Designing a nanobody against MreB

The target is MreB, an actin-like rod shape-determining protein from Bacillota: MIVDIGGGTTEVAILALNGVVYANSIKVGGDRLDEAIISYIRRNHGVLIGEASAEKVKEQVGTASPDSEVLKMEVRGRNLAEGIPLTIELDSKQIYDAMLEPLSSIIQAIRGALESAPPELSADISEKGIVLTGGGALLRDVDILVSNQTGIPVVIAEDPMTCVARGGGRALEIMDKYDIDLLSTE

The starting binder is a nanobody: QVQLQESGGGLEQPGGSLRLSCATSGVDLSSSFVGWYRQAPGKQRELVATFLRNGRPFYADFVEGRFTISRDNAKNTVYLQMNGLRPEDTAVYYCHAGVFPSGSPIADNYWGQGTQVTVSS

Residues are numbered sequentially along each chain, without antibody numbering. The site centers on the target's strand residues I2, D4, E11, A13 and V21 to A23, with the loop from L17 to V20. The binder's CDR2 faces the acidic D4 and E11, while its CDR3 lies along N18 to A23. All structures and binding effects here are computed predictions, not experimental findings.

The binder's F58, in CDR2, rests on the target's I2 and V131. What effect does F58W have on predicted affinity? None that is discernible, so the starting design remains the current lead. Tryptophan also reaches the target's T133 and A157, but the extra contact brings no evident benefit.

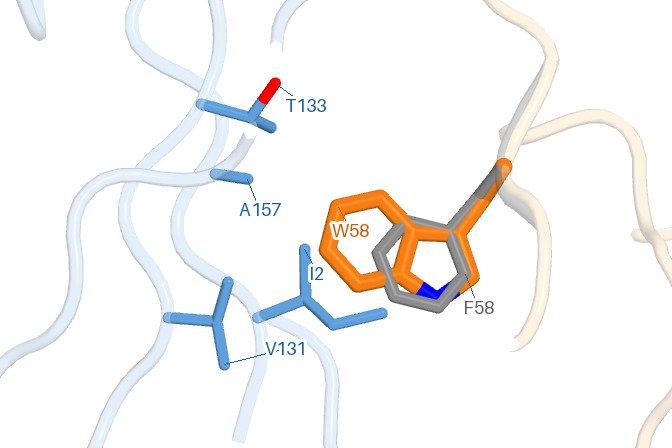
F58W near the target's I2, V131, T133 and A157, with the old binder laid onto the new pose, the old side chain gray, the new one orange and target residues blue. In every panel, a dashed line is a polar contact in that particular model; the text counts only contacts that most of the models share.

In CDR3, I106 only grazes the target's V21 and Y22. Is the I106H variant predicted to be a stronger binder than the current lead, or a weaker one? A stronger one, and it becomes the current lead. Histidine hydrogen-bonds to the backbone of V21, which an isoleucine side chain cannot do, and this probably explains the gain.

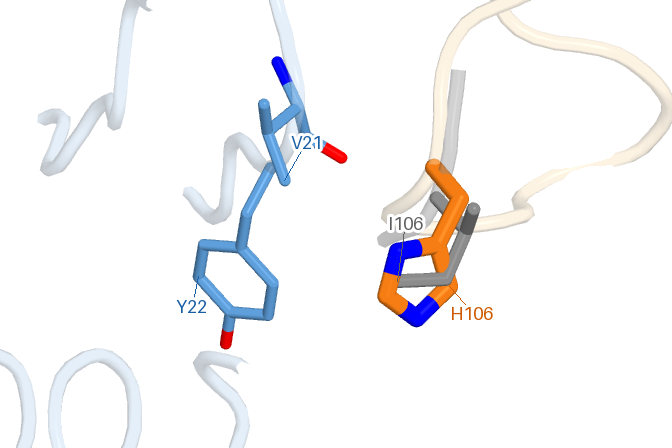
I106H beside the target's V21 and Y22.

In CDR2, L52 lies against the target's D4, and R53 forms a salt bridge with its E11. What do L52Q and R53N together do to predicted affinity? They lower it. Glutamine hydrogen-bonds to D4, but asparagine hardly reaches E11. Losing the charge pair is a plausible cause, though the two changes cannot be separated.

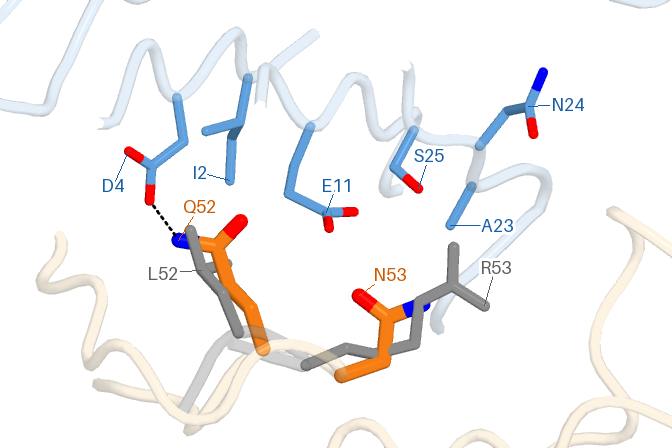
L52Q and R53N among the target's I2, D4, E11, A23, N24 and S25.

F33, in CDR1, covers the target's A13, V20 and A23. If you were ordering variants, would you expect F33N to bind better or worse? Much worse, by prediction. Of those partners asparagine keeps only V20, and the binder shifts on the target. A small polar side chain seems a poor cover for this nonpolar patch.

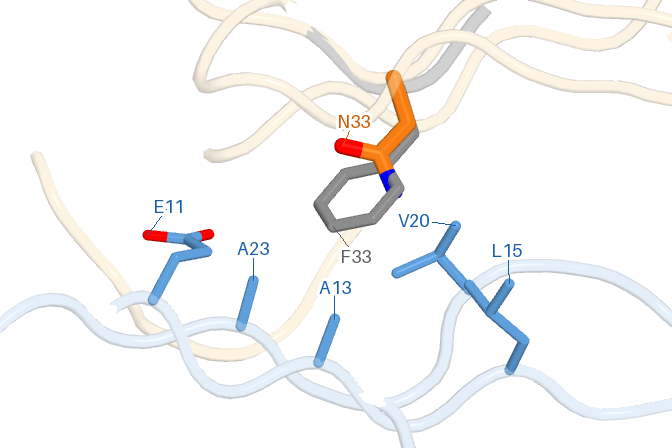
F33N with the target's E11, A13, L15, V20 and A23.

A107, in CDR3, sits against the target's V20. How does A107L affect modelled affinity? It decreases sharply. Leucine still touches V20, but the binder's P105 and H106 lose their hydrogen bonds to the backbone of the target's A23 and V21. The extra bulk probably pushes the loop off the strand.

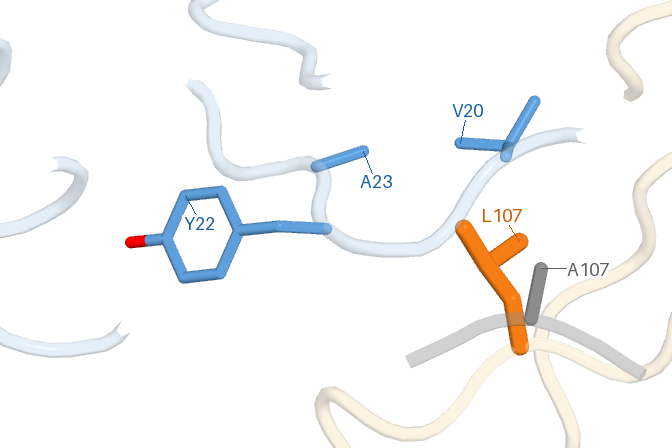
A107L near the target's V20, Y22 and A23.

R56, in CDR2, makes a salt bridge with the target's D4 and touches its G134. Which better describes R56L in the prediction, stronger or weaker? Weaker. Leucine leaves both partners and contacts the target's P160. A hydrophobic side chain may be ill suited to a position beside the charged D4.

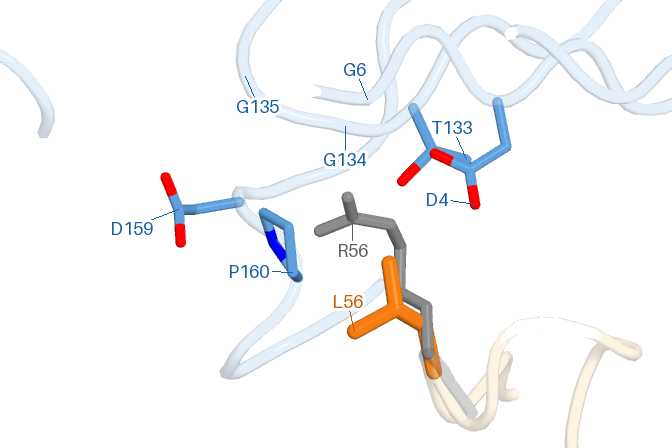
R56L with the target's D4, G134, P160 and nearby residues.

The binder's N54, also in CDR2, hydrogen-bonds to the target's D4. What does N54D do to computed affinity? It lowers it. Aspartate puts a negative charge close to another, and the binder's R56 no longer rests as closely on D4. Repulsion is the likely reason.

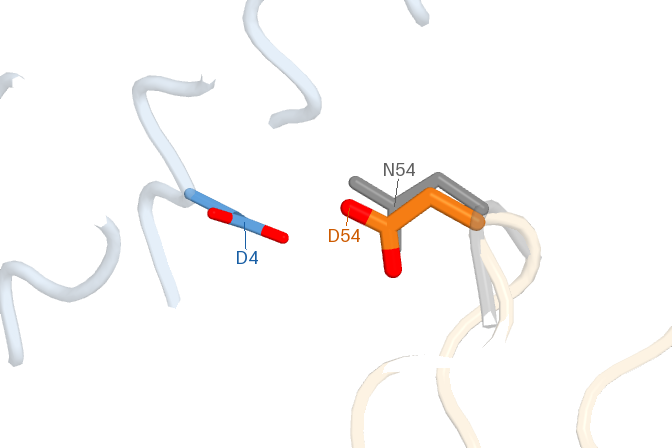
N54D beside the target's D4.

The binder's P105, in CDR3, touches the target's Y22 and shares a backbone hydrogen bond with its A23, while R56 pairs with its D4. Should a variant with both R56L and P105M bind better or worse? Worse, the model predicts. Methionine keeps proline's contacts and adds the target's N24, while leucine only brushes D4. R56L was unfavorable alone, so it could account for the loss.

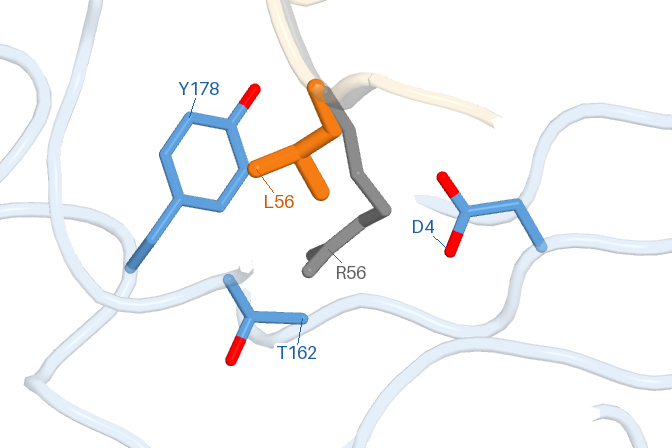
R56L near the target's D4, T162 and Y178, with the old binder laid onto the new pose.

The binder's L52 leans on the target's D4. What is the predicted effect of L52P? Affinity decreases. Proline gives up D4 and scarcely meets the target's E11, and the pose shifts. Its rigid ring may distort CDR2.

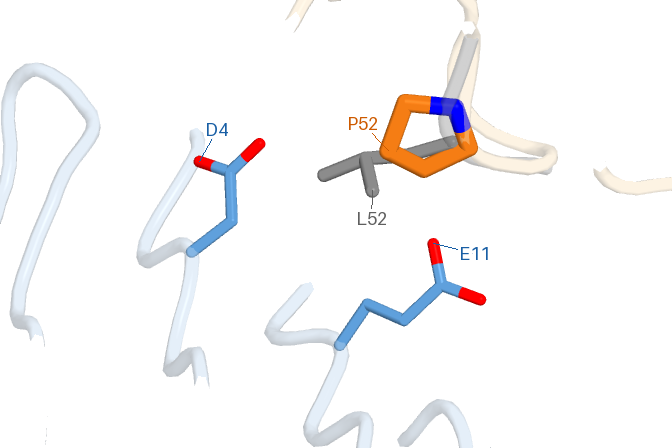
L52P with the target's D4 and E11.

Back at the binder's F58, over the target's I2 and V131, is F58Y expected to be stronger or weaker? Neither; it is about equivalent. Tyrosine keeps the same partners, so the ring appears to serve equally well with or without a hydroxyl.

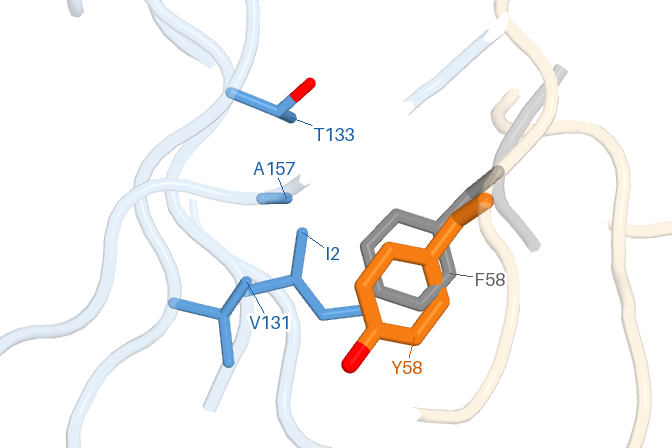
F58Y near the target's I2, V131, T133 and A157.

N109, in CDR3, touches the target's G19 and V20 and hydrogen-bonds to the V20 backbone, while the binder's R53 pairs with the target's E11. What do R53N and N109K together do to predicted affinity? They lower it greatly. The model cannot place the binder reliably, so there are no new contacts to read. Both changes replace residues making polar bonds, and neither can be singled out.

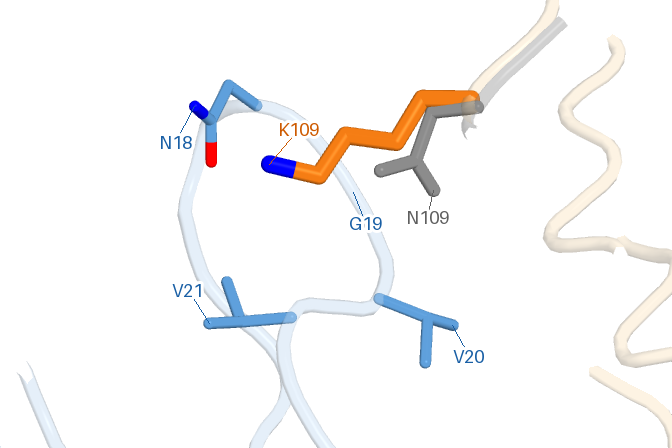
N109K with the target's N18, G19, V20 and V21.

Consider again the binder's R56, which meets the target's D4 and G134. Would you expect better or worse binding from R56H? Neither; predicted binding is about the same. Histidine lies against D4 and hydrogen-bonds to it, suggesting that the salt bridge is replaceable.

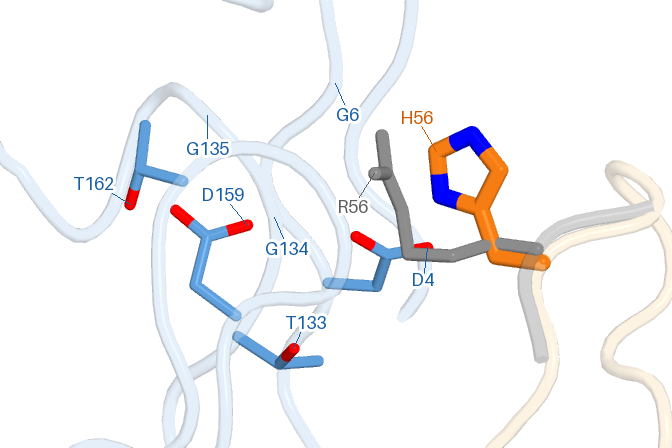
R56H with the target's D4, G134 and nearby residues.

The binder's F33 covers the target's A13, V20 and A23, and its F58 covers I2 and V131. How does combining F33M with F58W affect computed affinity? It decreases. Methionine retains only V20, tryptophan again adds T133 and A157, and the binder's R53 loses its salt bridge to the target's E11. Since F58W alone was neutral, F33M is the likelier cause: being hydrophobic may not suffice without the broad ring.

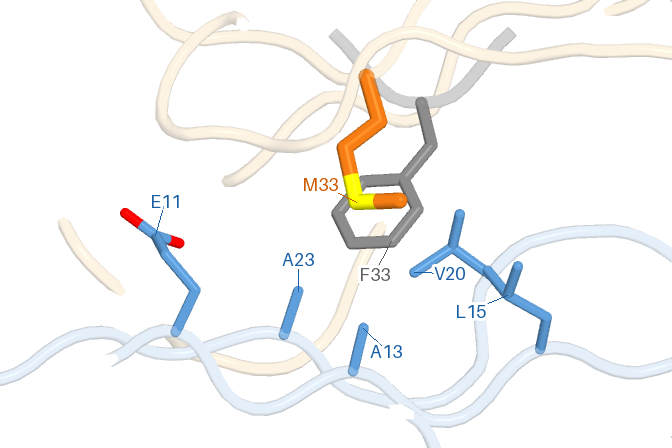
F33M with the target's E11, A13, L15, V20 and A23.

F33G removes the binder's side chain over the target's A13, V20 and A23 altogether. Is this variant predicted to be stronger or weaker? Far weaker. No trustworthy binding pose emerges, which fits the idea that the phenylalanine anchors the interface.

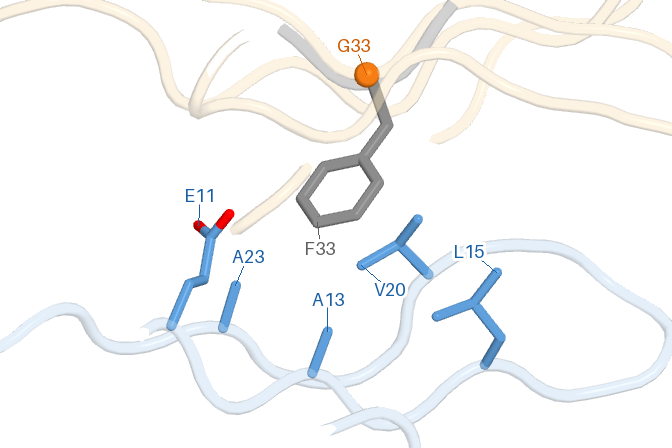
F33G, laid onto the earlier design's pose, near the target's E11, A13, L15, V20 and A23.

R56G likewise removes the binder's side chain that meets the target's D4 and G134. What does it do to predicted affinity? It leaves it essentially unchanged, although glycine makes only faint contact with D4. The lost salt bridge therefore cannot by itself explain R56L. Leucine may bring a cost of its own, which the contacts do not clearly identify.

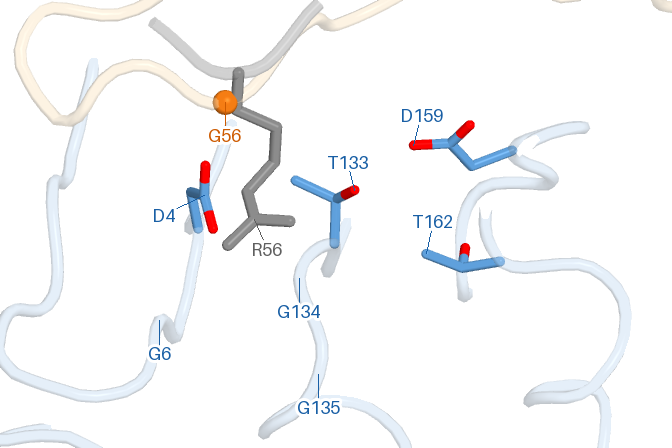
R56G with the target's D4, G134 and nearby residues.

The binder's N54 hydrogen-bonds to the target's D4, and its P105 meets the target's Y22 and the A23 backbone. Is a variant with N54S and P105H expected to bind better or worse? Better; predicted binding improves, and it becomes the current lead. Serine keeps the bond to D4. Histidine preserves proline's contacts, reaches the target's N24 and adds a side-chain hydrogen bond to the A23 backbone. That bond may help, but neither change was tried alone.

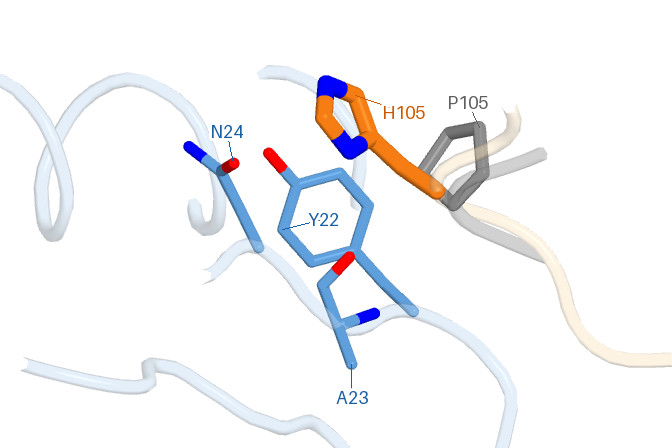
P105H beside the target's Y22, A23 and N24.

The binder's A107 still sits against the target's V20. What effect does A107F have on modelled affinity? It decreases. Phenylalanine touches the target's V20 and A23, but the binder's F100 loses contact with both. As with leucine, a larger side chain seems to displace useful neighbors.

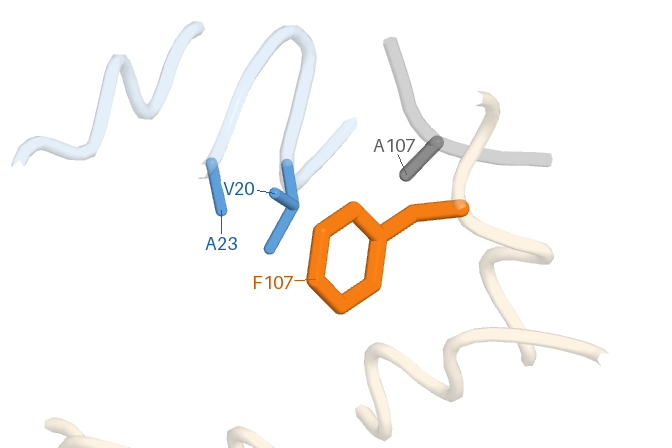
A107F near the target's V20 and A23.

The best design overall carries N54S, P105H and I106H. It is predicted to bind much better than the start, with moderate confidence in the modelled interface.

Its sequence is: QVQLQESGGGLEQPGGSLRLSCATSGVDLSSSFVGWYRQAPGKQRELVATFLRSGRPFYADFVEGRFTISRDNAKNTVYLQMNGLRPEDTAVYYCHAGVFPSGSHHADNYWGQGTQVTVSS

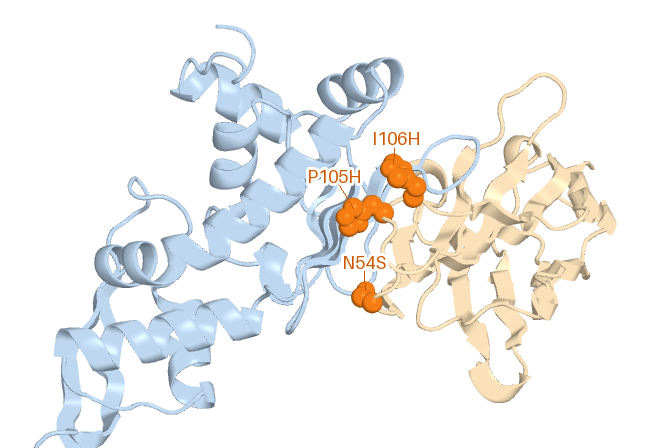
The final complex, with the target pale blue, the binder pale orange and side chains that differ from the start shown as orange spheres.

For this target, the predictions favor a binder with phenylalanine at 33 over the nonpolar patch of A13, V20 and A23. They also favor hydrogen bonds from CDR3 to the target's backbone from V20 to A23, supplied by H106, H105 and N109, with the clearest evidence for H106. Binder position 107 does best as a small alanine.

Facing the target's acidic D4 and E11, the predictions favor keeping the binder's L52 and R53, although R53 was never changed alone, and a neutral hydrogen-bonding residue at 54. Position 56 accepts arginine, histidine or glycine, and 58 accepts phenylalanine, tyrosine or tryptophan. They argue against losing the ring at 33, adding bulk at 107, or placing proline at 52, a negative charge at 54 or leucine at 56.